Client: The target is a helix-turn-helix conjugative transposon-like domain-containing protein from the Terrabacteria group.

Target sequence: MDGQEKLLDYETIKAAVAGERWATEKVLAHYADYINELSTVEIRQANGKKKKVIDEDIRQRISLKLLEALPSFPLEQR

Starting antibody Fv: VH: EVQLVESGAEVKKPGASVKVSCKASGYTFTFAYMTWVRQAPGQGLEWMGWILVLASKPNYAQRLQGRVTMTTDTSTSTAYMELRSLRSDDTAVYYCARDPVRISVDSDDRIAPWGQGTLVTVSS VL: DIQMTQSPSSLSASVGDRVTITCRASQSVDDDLNWYQQKPGKAPKLLISAASSLQSGVPSRFSGSGSGTDFTLTISSLQPDDFATYYCQQERKTPETFGQGTKLEIK

Backbone model:
């Protein structure tokens, strides 16, 4: 997980596992840049140049996988 | 433009069930919470629950636990709220509302439309 | 559950008046507090999110302040279009409870 400059605290991960909205949003926000990077694809423009855009279907699938993985996250020092 | 259109008014007898639909257009359906709120005639707003559409994961008000089910159909961009074992004090207007998943602190991310409301009348 | 108490329950004011409505939470909700306007027969409309963030298209005469347990909605110069019922709502913990509402009547 390159680019993670801060760790999510124990309270946030625990609350996100319990399904609290504020915590779920914090987790998704924490990984937003990483999720967006993984979701970026190239498309060909009319002028022949390639452009990077976020594929929303990929972003949603990755976000769902992250949320499904939360119960397995190791809970660090409290 | 983001819009939520709810199903039509319903009249029910005590003990019956009602299922209200909420069809969304103009936004990414799955990256949002769909929230249900009801309002009895002349009364304030009561939060019923939400469903995180992406995960099909609901959270219900404890007062309604066991009587309510919230679901979605992503192929039709439609959310549903079913309330069972109806009582006369369930007479209310039922609203759906979209809450986008807030992955940014930018205030402009909060396009939060409400449906027009569905009157459900429970009469003995 | 977090209880949200609004004050006053109703008030009458004249066009041009400065109006404040308060909302108090039974425990801290940080800044996870919304304000809604509801006119008769219509769905609520979000005015302010995160205690103080004015929504797009909402007139600048509306403002919100506060954090923790005590919040205010202010209308700096009341207009005829502002006749409505106002609700606060916390989004910190489920159930995401509303205040009981404040009915604002224009004299």
């Amino acid at each position: 997980m390159d680019g993670q400059e801060k760790l999510l605290d124990y309270e946030t991960i625990k609350a996100a596992v319990a399904g609290e909205r504020w915590a779920t949003e914090k987790v998704l926000a924490h990984y937003a840049d990483y999720i967006n990077e993984l979701s970026t694809v190239e498309i060909r423009q009319a002028n022949g140049k390639k452009k990077k855009v976020i594929d929303e279907d990929i972003r949603q699938r990755i976000s769902l996988k992250l949320l499904e993985a939360l119960p397995s996250f190791p809970l660090e020092q409290r | 433009e983001v819009q939520l259109v709810e199903s039509g008014a319903e009249v029910k007898k005590p003990g019956a069930s009602v299922k209200v639909s909420c069809k969304a257009s103009g936004y990414t359906f799955t990256f949002a919470y769909m929230t249900w709120v009801r309002q009895a005639p002349g009364q304030g707003l009561e939060w019923m629950g939400w469903i995180l559409v992406l995960a099909s994961k609901p959270n219900y008000a404890q007062r309604l636990q066991g009587r309510v089910t919230m679901t979605t159909d992503t192929s039709t961009s439609t959310a549903y709220m079913e309330l069972r074992s109806l009582r006369s004090d369930d007479t209310a207007v039922y609203y759906c509302a979209r809450d986008p998943v807030r992955i940014s602190v930018d205030s402009d991310d909060r396009i939060a439309p409400w449906g027009q409301g569905t009157l459900v009348t429970v009469s003995s | 559950d977090i209880q949200m108490t609004q004050s006053p329950s109703s008030l009458s004011a004249s066009v041009g008046d400065r109006v404040t409505i308060t909302c108090r939470a039974s425990q801290s909700v940080d800044d996870d507090l919304n304000w809604y306007q509801q006119k008769p027969g219509k769905a609520p409309k979000l005015l302010i999110s995160a205690a103080s963030s004015l929504q797009s298209g909402v007139p600048s005469r509306f403002s919100g302040s506060g954090s923790g347990t005590d919040f205010t909605l202010t209308i700096s110069s009341l207009q005829p279009d502002d006749f409505a019922t106002y609700y606060c709502q916390q989004e910190r913990k489920t159930p995401e409870t509303f205040g009981q509402g404040t009915k604002l009547e224009i004299k």

Consultant: Every structure and binding outcome here is a computed prediction, not an experimental measurement.

Client: Numbering sequentially along the binder's heavy (H:) and light (L:) chains, is H:p.Ile103Met/L:p.Asp32His a stronger or weaker binder than the start?

Consultant: Stronger, as predicted, so it becomes the baseline. In CDR-H3, H:Ile103 rests on target Leu28 and Ala29, whereas the longer methionine reaches Leu28, Ala32 and Ile35, a hydrophobic patch. In CDR-L1, L:Asp32 has no steady partner, but histidine meets target Trp22. Either mutation could supply the gain.

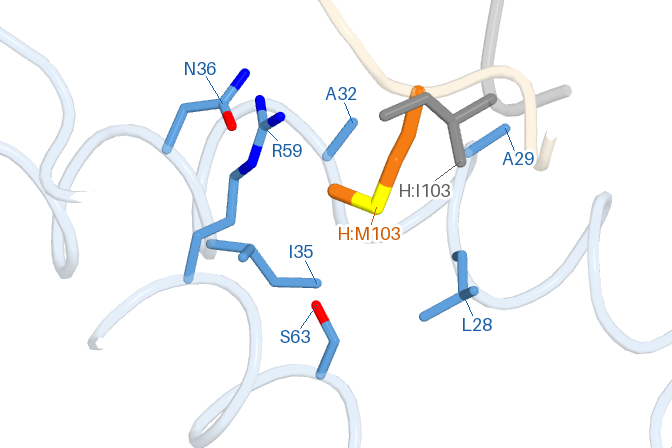
H:p.Ile103Met, old side chain gray and new orange, with target residues in blue, including Leu28, Ala32 and Ile35. The close-ups each come from a single predicted structure, whose polar contacts are dashed; the text follows the consensus of the predictions, so the two can differ.

Client: True or false: H:p.Phe31Val weakens binding.

Consultant: True, it is predicted weaker, and the baseline stays. This CDR-H1 phenylalanine spans target Arg59, Gln60 and Ser63. Valine retains only Gln60, probably being too short to cover that helix surface.

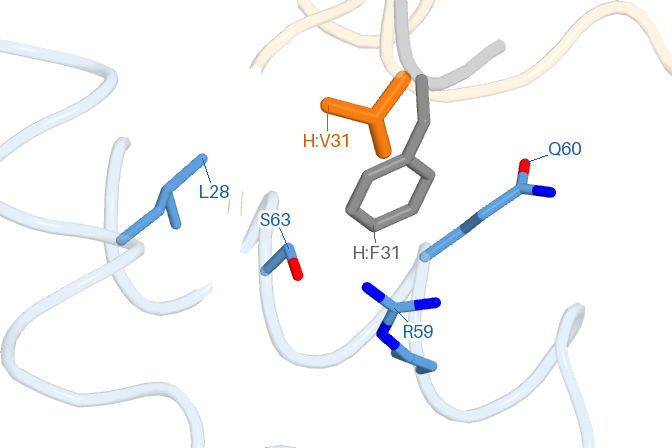
H:p.Phe31Val beside target Arg59, Gln60 and Ser63.

Client: I'm worried L:p.His32Phe might wreck binding. Should I be?

Consultant: Yes, predicted binding worsens sharply, so histidine stays. The variant cannot be placed reliably, leaving no contacts to explain why. Histidine's polar, smaller ring may suit the site beside target Trp22.

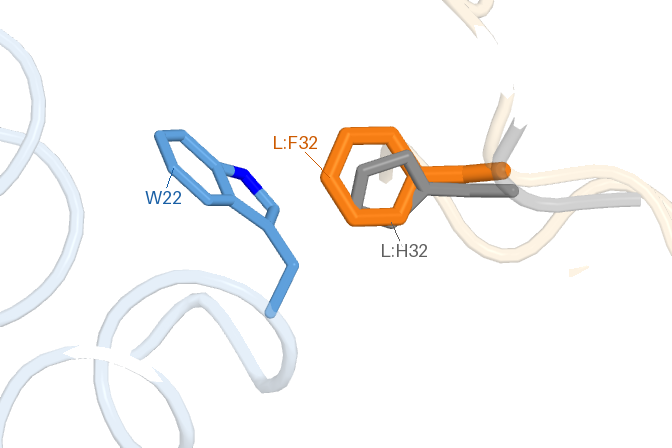
L:p.His32Phe beside target Trp22.

Client: Might H:p.Ala55Val bind more poorly?

Consultant: Yes, poorer binding is expected, and it is dropped. Both residues at this CDR-H2 position only graze target Leu64, so that contact doesn't explain it. Elsewhere, H:Arg102 comes near target Arg21, a possible repulsion.

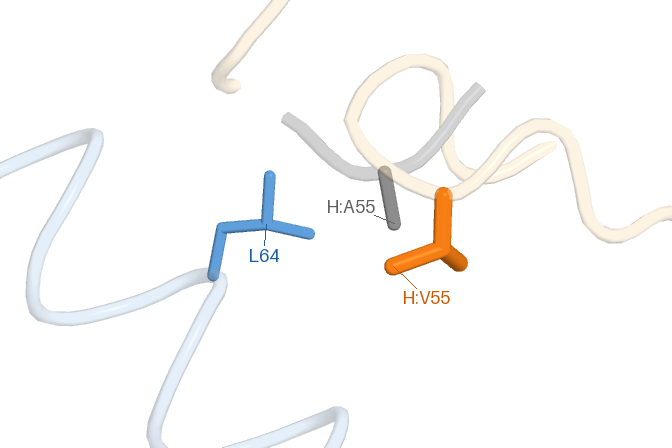
H:p.Ala55Val beside target Leu64.

Client: What's the verdict on H:p.Val101Leu?

Consultant: Favorable: predicted binding improves, making this the baseline. In CDR-H3, valine hardly reaches target Glu25 and Leu28, while leucine settles against both. Its extra carbon plausibly closes a gap.

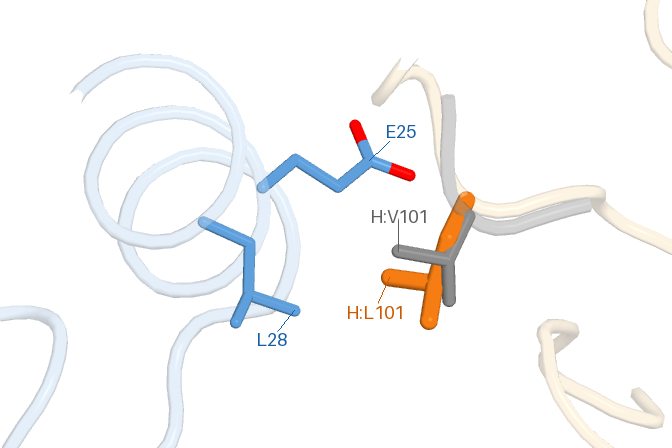
H:p.Val101Leu beside target Glu25 and Leu28.

Client: Claim: H:p.Leu52Phe/H:p.Leu101Arg beats the baseline. Agree or disagree?

Consultant: Disagree; it is modelled as about equal and isn't adopted. In CDR-H2, phenylalanine turns glancing contacts with target Thr24 and Leu67 into fuller packing. H:Arg101 keeps target Glu25 but loses hydrophobic Leu28. A gain and a loss may cancel.

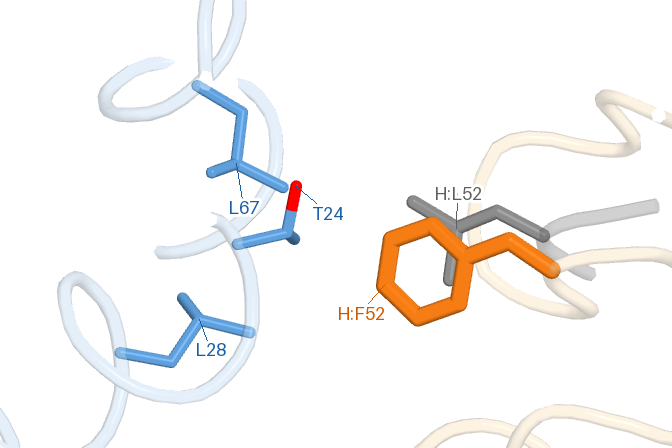
H:p.Leu52Phe beside target Thr24, Leu28 and Leu67.

Client: Which describes H:p.Tyr33Lys/H:p.Thr35Ile: stronger than the baseline, or weaker?

Consultant: Far weaker in the prediction, so both CDR-H1 mutations are discarded. In the baseline, H:Tyr33 lies against target Arg21, which H:Thr35 only brushes. Lysine might repel that arginine, but the variant has no dependable structure to check, and isoleucine could contribute.

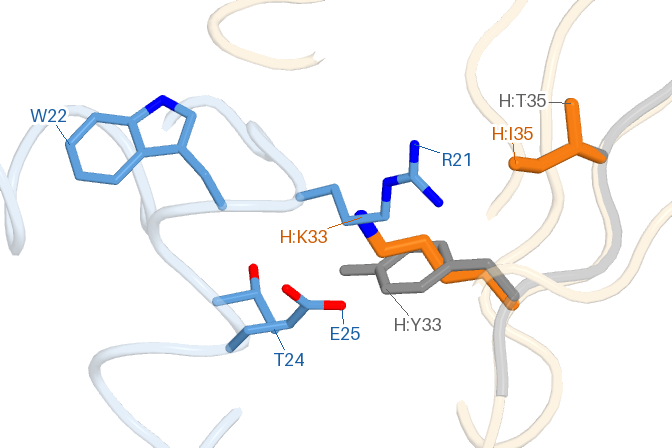
H:p.Tyr33Lys/H:p.Thr35Ile laid onto the baseline pose, near target Arg21, Trp22, Thr24 and Glu25.

Client: True or false: L:p.Glu91Phe/L:p.Thr94Ala makes a weaker binder.

Consultant: False, it is predicted stronger and becomes the baseline. In CDR-L3, L:Phe91 trades glutamate's salt bridge with target Arg21 for packing against Trp22. L:Ala94 preserves the hydrogen bond to target Glu20, which uses the binder's backbone. H:Tyr33 also gains a hydrogen bond to target Thr24. Neither mutation can be credited alone.

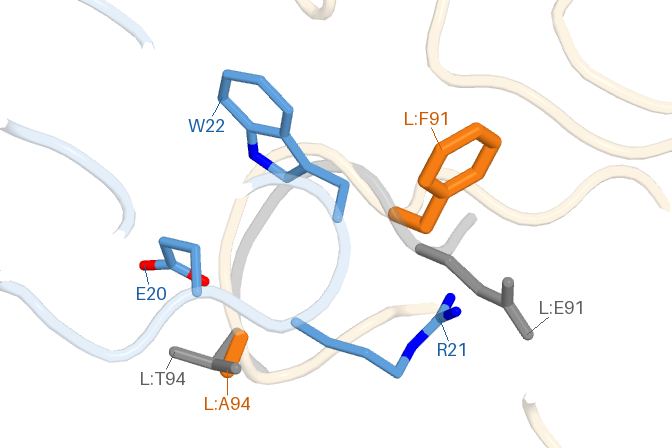
L:p.Glu91Phe/L:p.Thr94Ala beside target Glu20, Arg21 and Trp22.

Client: Should I worry that H:p.Leu54Tyr/L:p.Phe91Ile might spoil binding?

Consultant: Yes, a large loss is predicted, so the baseline stands. In CDR-H2, H:Leu54 contacts target Gln60 and Ser63, but tyrosine sits at Leu64, Leu67 and Glu68. L:Ile91 meets target Arg21 instead of Trp22. CDR-H1 loses packing too, suggesting the binder shifts to a poorer fit.

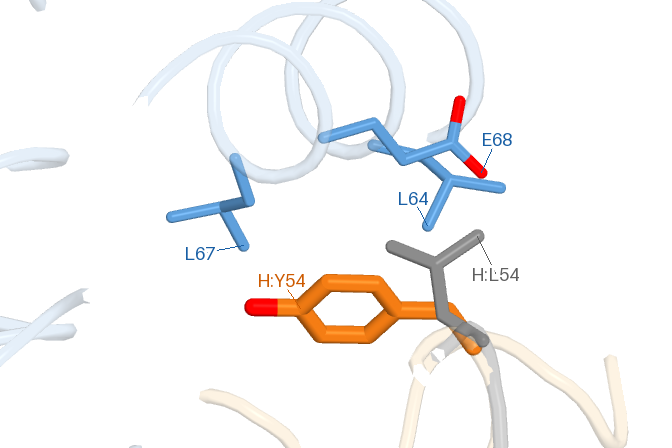
H:p.Leu54Tyr near target Leu64, Leu67 and Glu68, with the old binder laid onto the new pose.

Client: Might H:p.Tyr33Phe/H:p.Leu54Val be expected to bind more poorly?

Consultant: Yes, much poorer binding is expected, and neither mutation is kept. No trustworthy arrangement emerges, so the cause is uncertain. Phenylalanine lacks the hydroxyl that presumably bonds to target Thr24, and valine may fall short of Gln60 and Ser63.

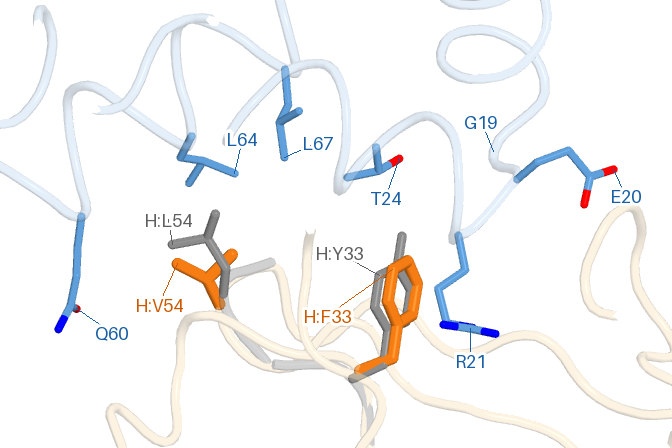
H:p.Tyr33Phe/H:p.Leu54Val laid onto the baseline pose, near target Arg21, Thr24, Gln60 and Leu64.

Client: What's the verdict on H:p.Phe31Leu/L:p.Arg92Leu?

Consultant: Unfavorable, with weaker predicted binding, so it is set aside. H:Leu31 holds target Arg59 but loses Gln60 and Ser63. In CDR-L3, L:Leu92 keeps the contacts with target Trp22 but, being uncharged, forfeits the salt bridge to Glu11. Either loss could matter.

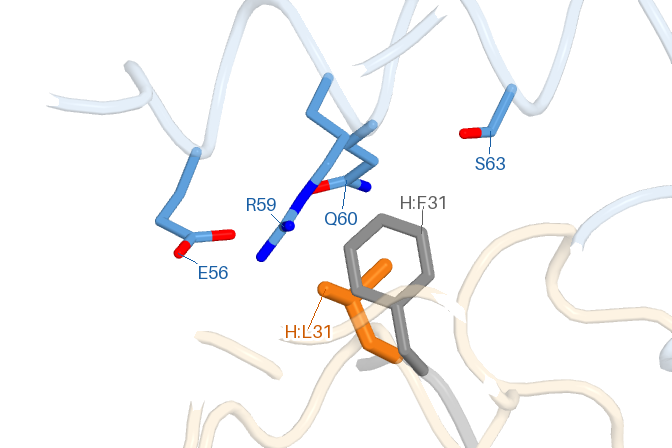
H:p.Phe31Leu beside target Glu56, Arg59, Gln60 and Ser63.

Client: Claim: L:p.Lys93Arg/L:p.Ala94Tyr binds better than the baseline. Agree?

Consultant: Disagree; predicted binding is about equal, and the baseline remains. In CDR-L3, arginine leans on target Glu20 as lysine does. Tyrosine keeps the backbone hydrogen bond and adds packing against target Gly19 and Glu20, but covering more of this loop brings no evident benefit.

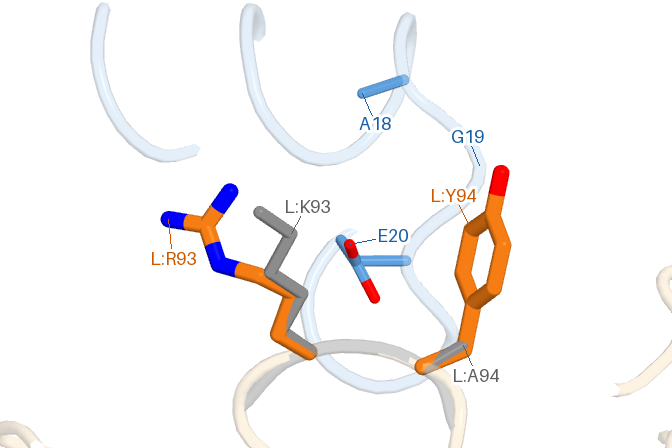
L:p.Lys93Arg/L:p.Ala94Tyr beside target Ala18, Gly19 and Glu20.

Client: Is H:p.Phe31Ile/H:p.Tyr33Pro a stronger binder or a weaker one?

Consultant: A weaker one, as modelled, so it isn't carried forward. H:Ile31 merely skims target Arg59, giving up phenylalanine's broad contact. H:Pro33 meets target Glu25 instead of Arg21 and Thr24, losing the hydrogen bond. Removing both rings probably leaves CDR-H1 less snug.

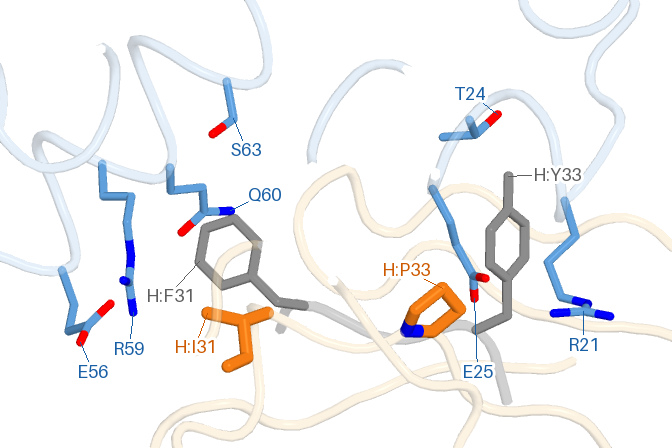
H:p.Phe31Ile/H:p.Tyr33Pro beside target Arg21, Thr24, Glu25 and Arg59.

Client: True or false: L:p.Phe91Tyr weakens binding.

Consultant: False; predicted binding barely shifts, and phenylalanine stays. Either ring sits against target Trp22, so the hydroxyl seems tolerated. The salt bridge from H:Arg102 to target Glu25 disappears without apparent net cost.

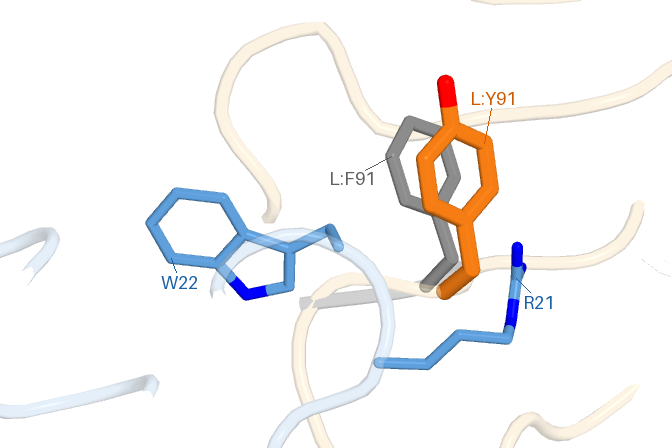
L:p.Phe91Tyr beside target Arg21 and Trp22.

Client: I'm worried about H:p.Arg102Gly/L:p.Phe91Gly. Should I be?

Consultant: No, it seems to leave predicted binding alone, though it isn't adopted. H:Gly102, in CDR-H3, loses the packing and salt bridge with target Glu25, and L:Gly91 scarcely reaches target Trp22. H:Asp99 also loses its salt bridge to target Arg21. The contacts don't explain this tolerance, but neither replaced side chain appears essential.

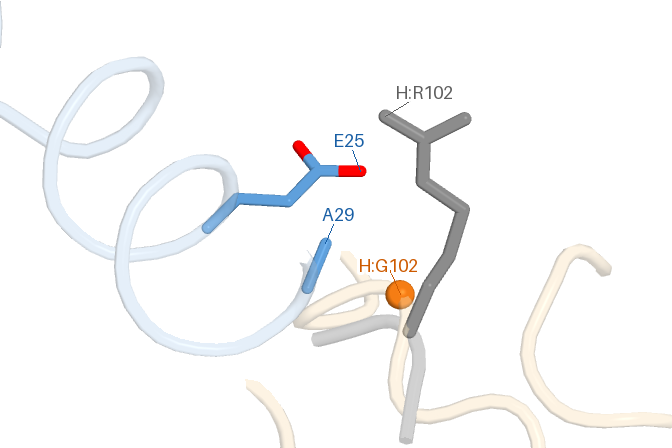
H:p.Arg102Gly beside target Glu25 and Ala29.

Client: Might L:p.Lys93Thr bind more poorly?

Consultant: No; similar binding is expected, and the baseline holds. The shorter threonine only just touches target Glu20, suggesting that lysine's packing there contributes little.

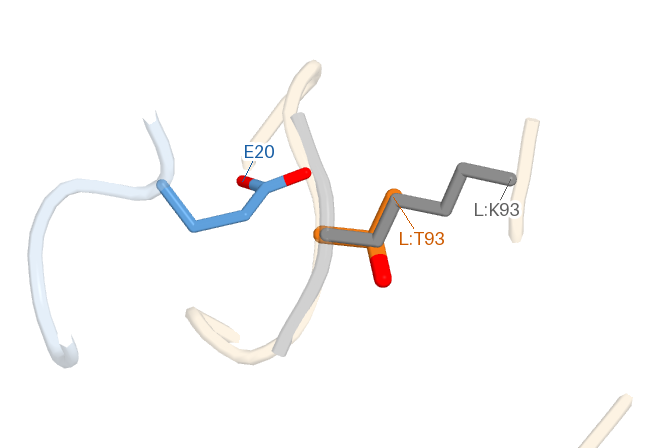
L:p.Lys93Thr beside target Glu20.

Client: Which design is best overall?

Consultant: The one carrying H:p.Val101Leu/H:p.Ile103Met/L:p.Asp32His/L:p.Glu91Phe/L:p.Thr94Ala. It is predicted to bind far better than the start, with moderate confidence in the modelled interface.

Final sequence: VH: EVQLVESGAEVKKPGASVKVSCKASGYTFTFAYMTWVRQAPGQGLEWMGWILVLASKPNYAQRLQGRVTMTTDTSTSTAYMELRSLRSDDTAVYYCARDPLRMSVDSDDRIAPWGQGTLVTVSS VL: DIQMTQSPSSLSASVGDRVTITCRASQSVDDHLNWYQQKPGKAPKLLISAASSLQSGVPSRFSGSGSGTDFTLTISSLQPDDFATYYCQQFRKAPETFGQGTKLEIK

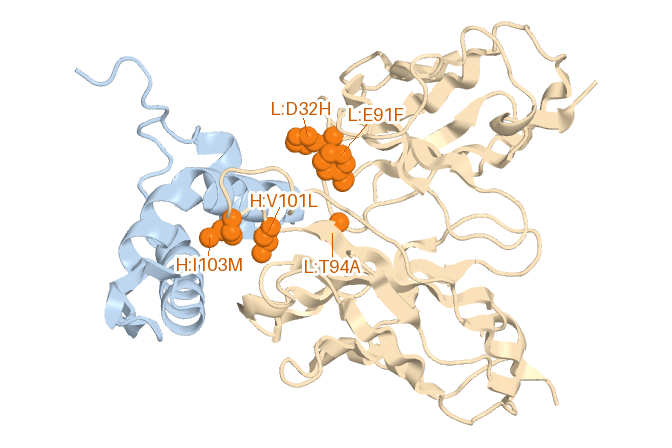
The final complex, target pale blue and binder pale orange, with side chains that differ from the start as orange spheres.

Client: What does this target want from a binder?

Consultant: The predictions favor hydrophobic side chains with enough reach for its helices: H:Leu101 at target Thr24, Glu25 and Leu28, and the H:Phe31 ring across target Arg59, Gln60 and Ser63. Beside target Trp22, they strongly prefer L:His32 to phenylalanine.

With less certainty, since the evidence comes from paired mutations, they favor flexible H:Met103 along target Leu28, Ala32 and Ile35, and medium-sized H:Leu54 at target Gln60 and Ser63. The same goes for the ring and hydroxyl of H:Tyr33 at target Arg21 and Thr24, and positive L:Arg92 at target Glu11. Acidic H:Asp99 and L:Glu96 pair with target Arg21, though no variant changes them.

Positions L:91, L:93, L:94 and H:102 look more forgiving. The predictions argue against shrinking H:Phe31, putting valine at H:55, or making the paired replacements of H:Tyr33 or H:Leu54, and they do not automatically reward extra contacts or salt bridges.